# Nanobody design against an Mth938-like protein

The target is an Mth938-like domain-containing protein from Legionellaceae.

Target sequence: MEIQLESTEPHTIRSYSDQSVLVSDKTLYHSCIISRQSIQTTWPIHTIEELTVDHLAALLQDKPDVIILGHTGKPTLLPHIASELSKQKIGIECMPLGAACRTFNVLLSEHRAVVLGIILAG

Starting nanobody, numbered sequentially along the chain: QVQLQESGGGLVQAGGSLRLSCVASGRVSSNMSYVWFRQAPGKERKFVAAIFSSGTLYAESVKGRFTISRDNAKNTVHLQMNSLKPEDTAVYYCHSIDYDTGEDYWGKGTQVTVSS

Predicted complex (target, then binder):
Amino acid sequence: MEIQLESTEPHTIRSYSDQSVLVSDKTLYHSCIISRQSIQTTWPIHTIEELTVDHLAALLQDKPDVIILGHTGKPTLLPHIASELSKQKIGIECMPLGAACRTFNVLLSEHRAVVLGIILAG
Amino acid sequence: QVQLQESGGGLVQAGGSLRLSCVASGRVSSNMSYVWFRQAPGKERKFVAAIFSSGTLYAESVKGRFTISRDNAKNTVHLQMNSLKPEDTAVYYCHSIDYDTGEDYWGKGTQVTVSS
């Protein structure tokens, strides 16, 4: 039986910048949602402040235990969103883009049900 | 500008307990999360536990045995490790993320050795 290398998950974030992320050999220049199961490239927000309860459906599609949000703007708290997700026992962590990508890769490699939301201005 | 110092490692027999501490000093922000990682000889660094603003997360291999906690007044995070097994043998690293700046900080690590 061959041992599968868990750190080579196909949706691992390979690199990032303030304007883009590289995943699955594609450079994405717009806000997107990434999980083990999917890459959603049509997330129509451009700043973390735009995030509303209506945007949660896309983040919840793959049934995460924790959502990591990465952005390039000012530090932002989402108490209303966090409260709604807590009712479903779902955590949300909002942090700068680079830290978010690295955190997502760790949790993905540990087979956690994690979703990464990447918010780019472009 | 933030320094992390781990302590509490050592040699312990299987079934025993250890309590690791990570003290943050310098320009410590109130908006930080902390993650414990470990690295066994010849292996990759692996996630152990995180304490986020929304709660805590644990690797499956440690769930139920390890508990992460924080004391914000002392800028200290603890990892209580119970029911230790030889496979828990590793250097344990504290990692923090400043949510305001996006900067990461790493401690130097503390050795945990679990003898059978």
């Amino acid at each position: 039986m061959e041992i599968q290398l868990e750190s080579t998950e196909p949706h691992t974030i390979r690199s990032y910048s303030d304007q883009s992320v590289l995943v699955s050999d594609k450079t994405l220049y717009h806000s997107c949602i990434i999980s083990r199961q999917s890459i959603q490239t049509t997330w129509p927000i451009h700043t973390i402040e735009e995030l509303t309860v209506d945007h949660l459906a896309a983040l919840l599609q793959d049934k995460p235990d924790v959502i990591i949000l990465g952005h390039t703007g000012k530090p932002t708290l989402l108490p209303h969103i966090a409260s709604e997700l807590s009712k479903q026992k779902i955590g949300i962590e909002c942090m700068p883009l680079g830290a978010a990508c690295r955190t997502f890769n760790v949790l993905l490699s540990e087979h956690r049900a994690v979703v990464l939301g990447i918010i780019l201005a472009g | 500008q933030v320094q992390l110092q781990e302590s509490g490692g050592g040699l312990v027999q299987a079934g025993g307990s250890l309590r690791l501490s990570c003290v943050a000093s310098g320009r410590v922000s109130s908006n930080m999360s902390y993650v414990w990682f470990r690295q066994a000889p010849g292996k990759e660094r692996k996630f152990v536990a995180a304490i986020f603003s929304s709660g805590t997360l644990y690797a499956e291999s440690v769930k139920g045995r390890f508990t992460i906690s924080r004391d914000n007044a002392k800028n200290t995070v603890h990892l209580q490790m119970n029911s230790l097994k030889p496979e828990d043998t590793a250097v344990y690293y504290c990692h923090s993320i400043d949510y305001d700046t996006g900067e990461d900080y790493w401690g130097k690590g503390t050795q945990v050795t679990v003898s059978s």

All structures and outcomes here are computed predictions, with no laboratory measurement behind them.

## Mutant 1

The template is the best binder so far, initially the starting nanobody. Claim: methionine in place of its Tyr99 and serine in place of Asp100 make a better binder. Agree or disagree?

Result: Disagree; predicted binding is far worse.

In the template's CDR3, Tyr99 hydrogen-bonds to target Glu93 and packs against Met95, while Asp100 rests on target Pro75. The mutant has no reliable pose, so neither change can be singled out. The template stays.

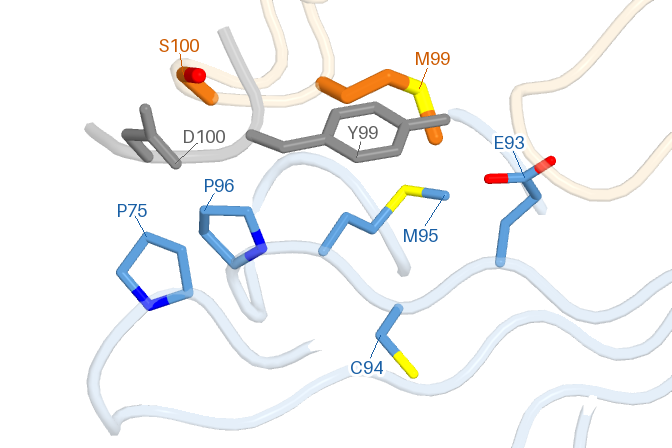
Tyr99 to methionine and Asp100 to serine near target Pro75, Glu93 and Met95, with old side chains gray, new ones orange and target residues blue. Here and below, any dashes link polar atoms that lie close in one sampled model; a bond that most other predictions lack is treated as absent in the text.

## Mutant 2

Do serine in place of Phe52, lysine in place of Ser54 and alanine in place of Gly102 loosen the binder's hold?

Result: Yes, the predicted hold is greatly reduced.

In CDR2, Phe52 packs against target Glu93, and Ser54 hydrogen-bonds to it and touches Gly91. Gly102, in CDR3, only grazes the target. No dependable complex emerges, perhaps because two neighbors of Glu93 are altered together. None of the changes is kept.

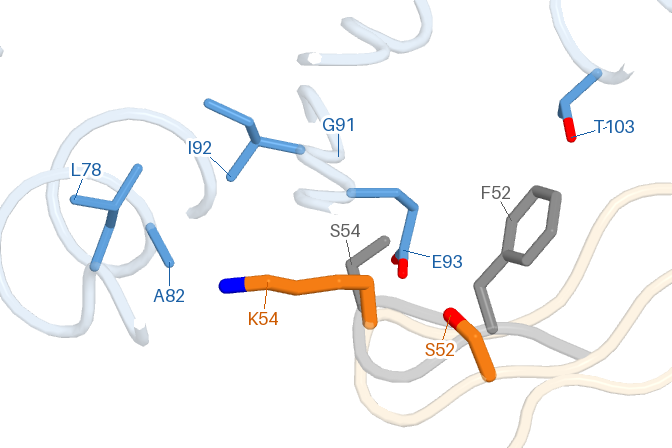
Ser54 to lysine and Phe52 to serine, overlaid on the template's pose, near target Gly91, Glu93 and Thr103.

## Mutant 3

Does glycine in place of Phe52, with phenylalanine in place of Tyr99, help or hurt binding?

Result: It hurts predicted binding badly.

Glycine removes the ring that lies against target Glu93, and phenylalanine lacks the hydroxyl that can bond to it. Either loss could matter, but the mutant's placement is too uncertain to tell. The template stands.

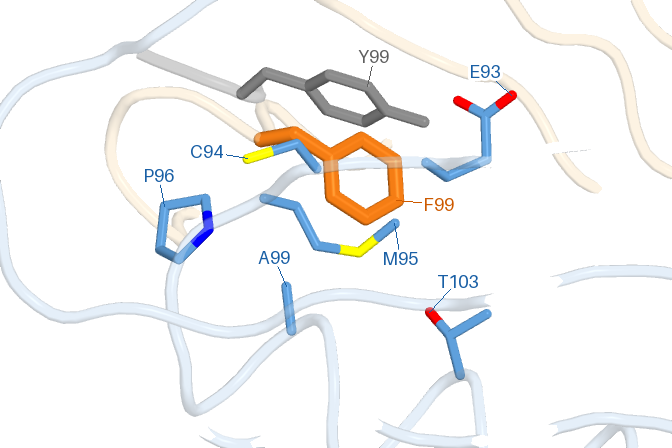
Tyr99 to phenylalanine, overlaid on the template's pose, near target Glu93, Met95 and Pro96.

## Mutant 4

Is the binder worse with lysine in place of Ser54, leucine in place of Ile97 and tyrosine in place of Asp98?

Result: Yes, it is predicted to bind far worse.

In the template's CDR3, Ile97 brushes target Met95, Ala99 and Thr103, and Asp98 has no consistent partner. Lysine at 54 might seem a match for the acidic target Glu93, yet again no trustworthy pose appears. The changes are dropped.

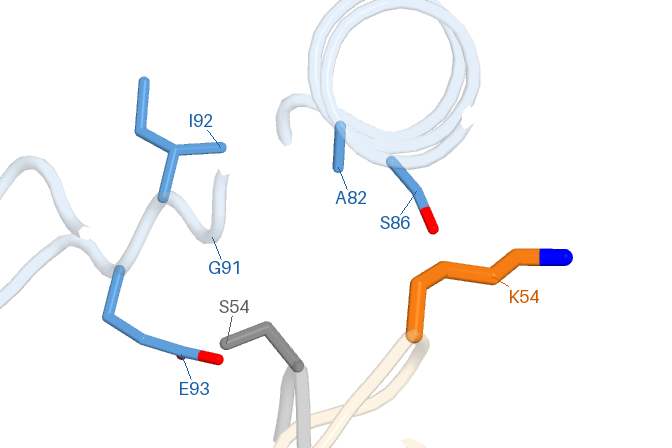
Ser54 to lysine near target Ala82, Gly91 and Glu93.

## Mutant 5

With isoleucine in place of Tyr99, does the binder gain or lose affinity?

Result: It loses predicted affinity.

Isoleucine still packs against target Met95 but cannot hydrogen-bond to Glu93. Binder Ser54 trades a bond to Glu93 for one to the Ile92 backbone, and Tyr58 loses its backbone bond to target Arg112. A shorter, branched side chain seems a poor stand-in for the ring, so Tyr99 stays.

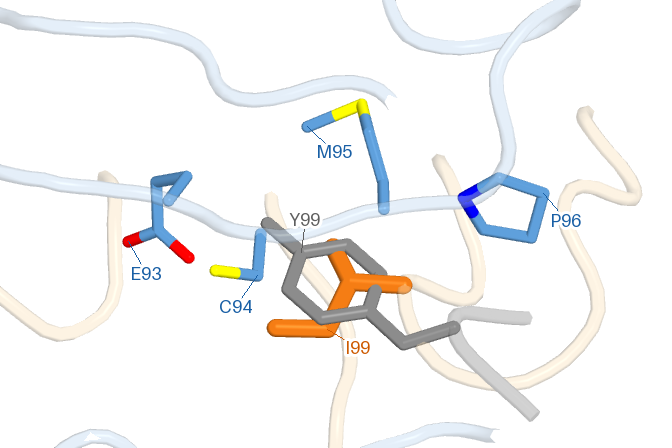
Tyr99 to isoleucine near target Glu93, Met95 and Pro96.

## Mutant 6

Claim: histidine in place of Phe52, arginine in place of Ser54 and tyrosine in place of Asp100 improve the template. Agree or disagree?

Result: Disagree; computed binding falls sharply.

The original residues meet target Glu93, Gly91 and Pro75, while their replacements cannot be placed with confidence. A positive charge at 54 again accompanies a large loss, though never as the only change. The template is retained.

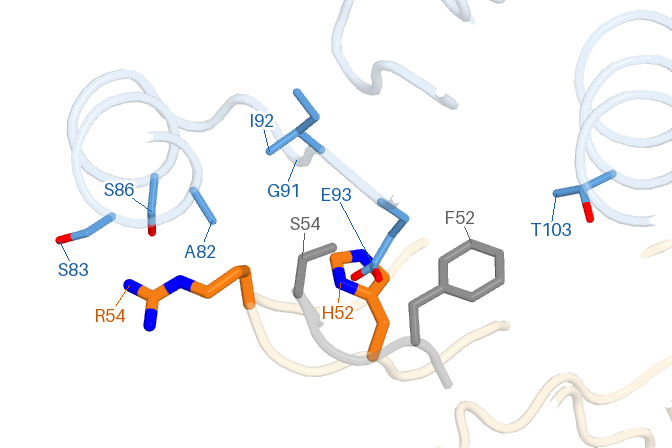
Ser54 to arginine and Phe52 to histidine near target Ala82, Glu93 and Thr103.

## Mutant 7

Do serine in place of Asp100, glutamate in place of Thr101 and glycine in place of Asp104 weaken the hold?

Result: Yes, the modelled hold is much weaker.

In the template's CDR3, Asp100 sits against target Pro75, Thr101 skims Pro96, and Asp104 forms a salt bridge with Arg102. Glycine cannot make that bridge, which may help explain why the mutant finds no settled pose. All three changes are discarded.

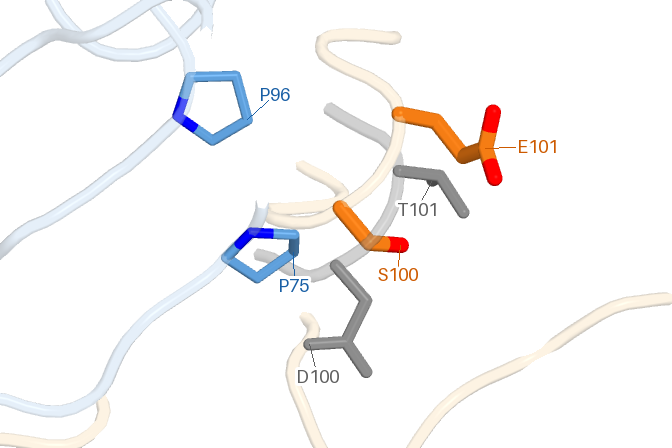
Asp100 to serine and Thr101 to glutamate near target Pro75 and Pro96.

## Mutant 8

Does alanine in place of Ser54, with glutamate in place of Tyr99, help or hurt?

Result: It hurts, with a large predicted loss.

Both original side chains hydrogen-bond to target Glu93. Alanine has no hydroxyl, and glutamate could bring a repelling negative charge close. Without a reliable pose these remain guesses, and the template is unchanged.

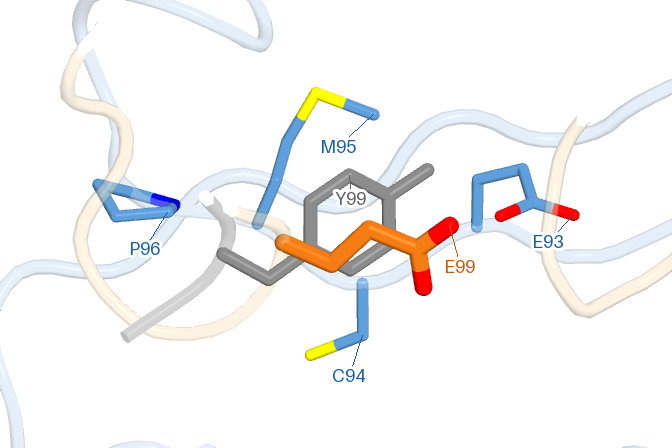
Tyr99 to glutamate, overlaid on the template's pose, near target Glu93, Met95 and Pro96.

## Mutant 9

Is the binder worse with tyrosine in place of Ser54 and aspartate in place of Gly102?

Result: No, it is predicted to bind far better.

Where serine met target Gly91 and Glu93, Tyr54 packs against Leu77, Pro79 and Ala82 and hydrogen-bonds to the Leu78 backbone. A ring with a polar tip plausibly suits this mostly nonpolar patch.

Where glycine hardly reached the target, binder Asp102 packs against Pro96 and forms a salt bridge with target Arg102. Binder Tyr99 also gains packing on Pro96. The credit cannot be divided, and both changes enter the template.

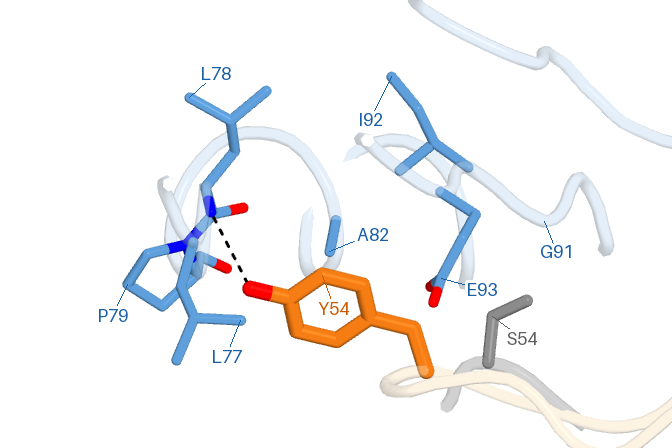
Ser54 to tyrosine near target Leu77, Leu78, Pro79 and Ala82.

## Mutant 10

With asparagine in place of Tyr99, is affinity gained or lost?

Result: Much of the predicted affinity is lost.

Tyrosine lies across target Glu93, Met95 and Pro96 and bonds to Glu93, whereas asparagine only skims this strand. Binder Tyr54 also loses its bond to target Leu78, and new contacts from binder Phe52 and Asp102 do not compensate. Together with the isoleucine mutant, this suggests the site wants a broad ring. Tyr99 is kept.

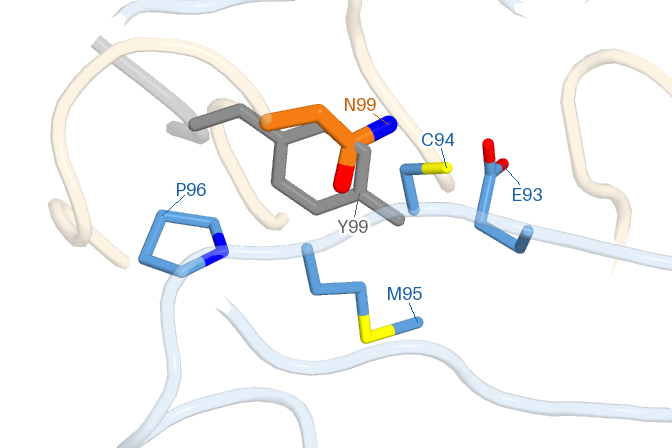
Tyr99 to asparagine near target Glu93, Met95 and Pro96.

## Mutant 11

Claim: leucine in place of Asn31 makes a better binder. Agree or disagree?

Result: Agree; predicted binding improves.

Asn31, in CDR1, just grazes target Pro75, and leucine makes no lasting contact, so direct contacts do not explain the gain. The effect may be indirect: binder Phe52 now packs against target Met95, and binder Asp102 packs against Gly98 and bonds to the Ala99 backbone. Leu31 joins the template.

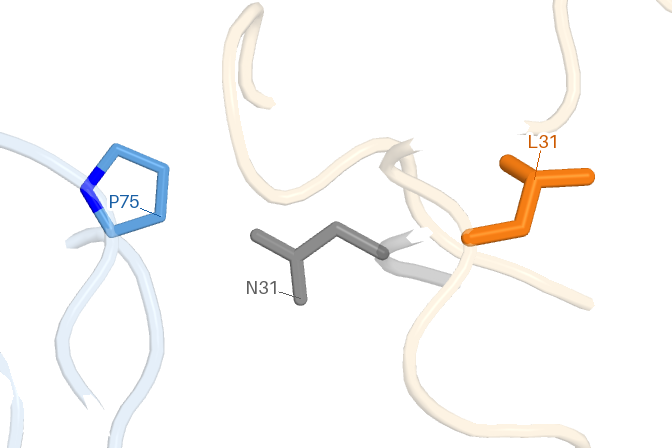
Asn31 to leucine near target Pro75.

## Mutant 12

Do isoleucine in place of Leu57, glutamine in place of Ile97 and threonine in place of Asp100 reduce the hold?

Result: Yes, the predicted hold is reduced.

Ile57, in CDR2, keeps contact with target Leu107 and adds Val66. Gln97 packs against target Ala99 as isoleucine did, and Thr100 sits closer against Pro75. Binder Glu44 also reaches target Glu6.

However, binder Glu60 loses a salt bridge to target Arg112, and binder Asp102 loses its contacts with Gly98 and Ala99. These losses may outweigh the added packing. The template stays.

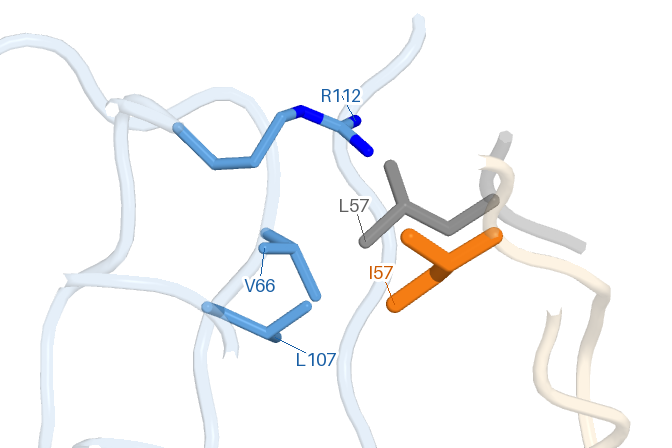
Leu57 to isoleucine near target Val66, Leu107 and Arg112.

## Mutant 13

Does methionine in place of Phe52, with glutamate in place of Asp104, help or hurt?

Result: It hurts computed binding severely.

Phe52 packs against target Glu93 and Met95, and Asp104 pairs with target Arg102. The changes preserve nonpolar character and charge respectively, yet no credible pose results. Shape or reach may matter at one or both sites. Neither change is kept.

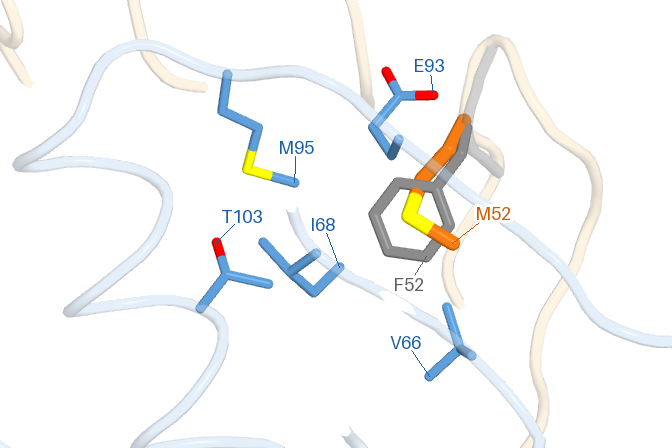
Phe52 to methionine, overlaid on the template's pose, near target Glu93, Met95 and Thr103.

## Mutant 14

Is the binder worse with tryptophan in place of Phe52, serine in place of Tyr99 and serine in place of Asp104?

Result: Yes, its predicted binding is far worse.

The mutant enlarges one ring facing target Glu93 and Met95, removes the other, and gives up a charge that pairs with target Arg102. Its pose is unresolved, so tryptophan cannot be judged separately. The template stands.

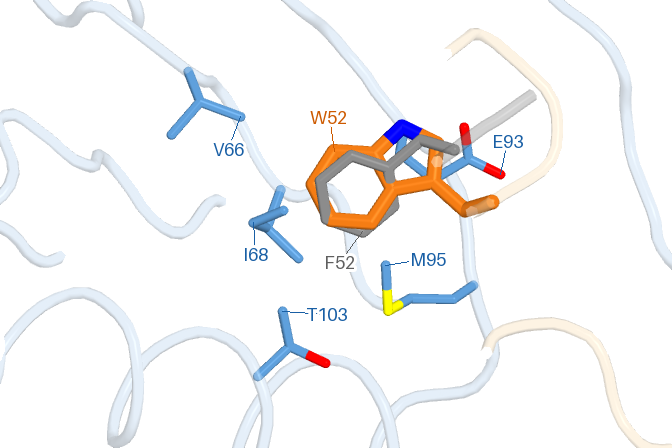
Phe52 to tryptophan near target Glu93, Met95 and Thr103.

## Mutant 15

With only glutamine in place of Ile97, does the binder gain or lose affinity?

Result: It loses a great deal of predicted affinity.

Glutamine keeps the packing on target Ala99 and adds a hydrogen bond to Arg102. Binder Tyr54 and Gly55 gain backbone bonds to target Glu93, and Leu57 reaches Val66. Meanwhile, the side chains of binder Ser53 and Tyr99 lose their bonds to Glu93, and Glu60 loses its bridge to target Arg112. This exchange does not clearly explain so large a drop. Ile97 stays.

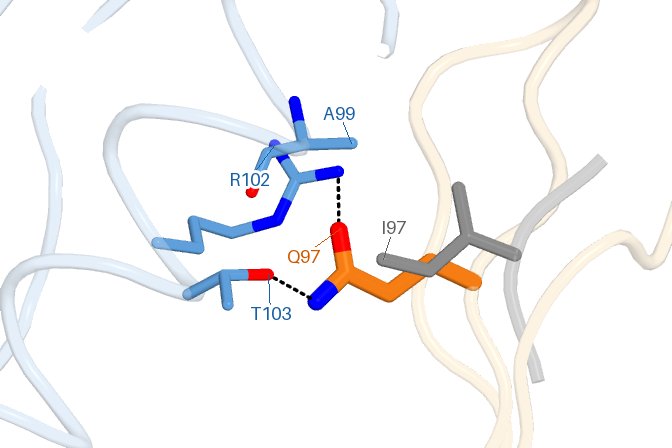
Ile97 to glutamine near target Ala99, Arg102 and Thr103.

## Mutant 16

Claim: leucine in place of Ser53, glutamine in place of Ile97 and threonine in place of Asp100 make a better binder. Agree or disagree?

Result: Agree; it is predicted to bind better.

Leu53, in CDR2, keeps serine's backbone bond to target Glu93 but lacks the side-chain bond. Gln97 still packs against target Ala99 and adds hydrogen bonds to Arg102 and Thr103. Thr100, like aspartate, only brushes target Pro75, which binder Leu31 now packs against.

Binder Tyr54 exchanges its contact with target Leu77 for packing and a backbone bond at Glu93. Binder Tyr99 loses its bond to Glu93, and Glu60 its bridge to target Arg112. Since Gln97 alone does poorly, the gain seems to depend on its company. All three changes enter the template.

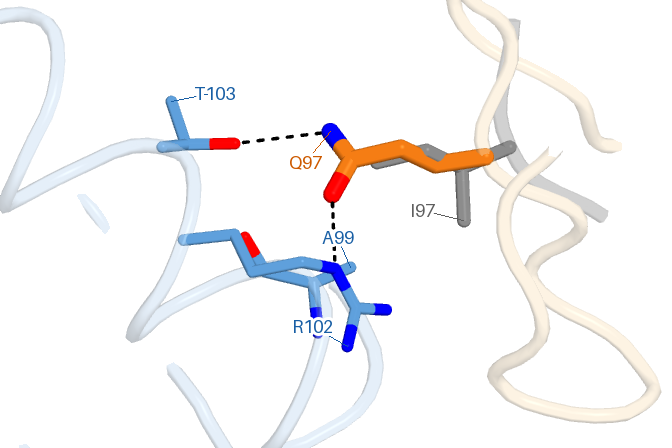
Ile97 to glutamine near target Ala99, Arg102 and Thr103.

## What the target wants

The best design is mutant 16, predicted to bind far better than the start through a confidently modelled interface. It carries Leu31, Leu53, Tyr54, Gln97, Thr100 and Asp102.

Final sequence: QVQLQESGGGLVQAGGSLRLSCVASGRVSSLMSYVWFRQAPGKERKFVAAIFLYGTLYAESVKGRFTISRDNAKNTVHLQMNSLKPEDTAVYYCHSQDYTTDEDYWGKGTQVTVSS

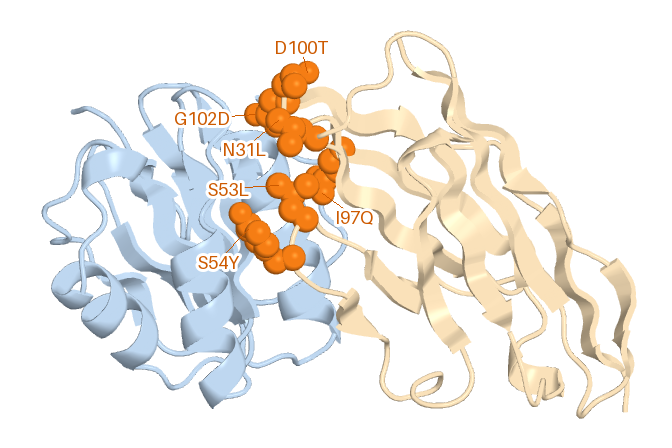
The whole final complex, with the target pale blue, the binder pale orange and side chains that differ from the start as orange spheres.

The predictions favor aromatic rings along the target strand from Glu93 to Pro96. Binder Tyr99 covers Met95 and Pro96, and its packing appears more important than its bond to Glu93, which the best design lacks. Binder Phe52 meets Glu93, Met95 and Thr103, while the backbone of binder residues 53 to 55 hydrogen-bonds to Glu93. Tyrosine at 54 extends the interface to target Leu78, Pro79 and Ala82.

At the target helix, the predictions favor aspartates at binder positions 102 and 104, both paired with target Arg102. Farther along, nonpolar binder Phe37, Phe47 and Leu57 cover target Val106 and Leu107. At the edges, binder Arg45 pairs with target Glu6, the Tyr58 backbone bonds to Arg112, and Leu31 rests on Pro75.

They disfavor isoleucine or asparagine at binder position 99, and glutamine at 97 on its own, which improves on the template only alongside Leu53 and Thr100. Replacing Phe52 or Asp104, or putting a positive charge at 54, also looks risky, though these changes are only seen in combination with others.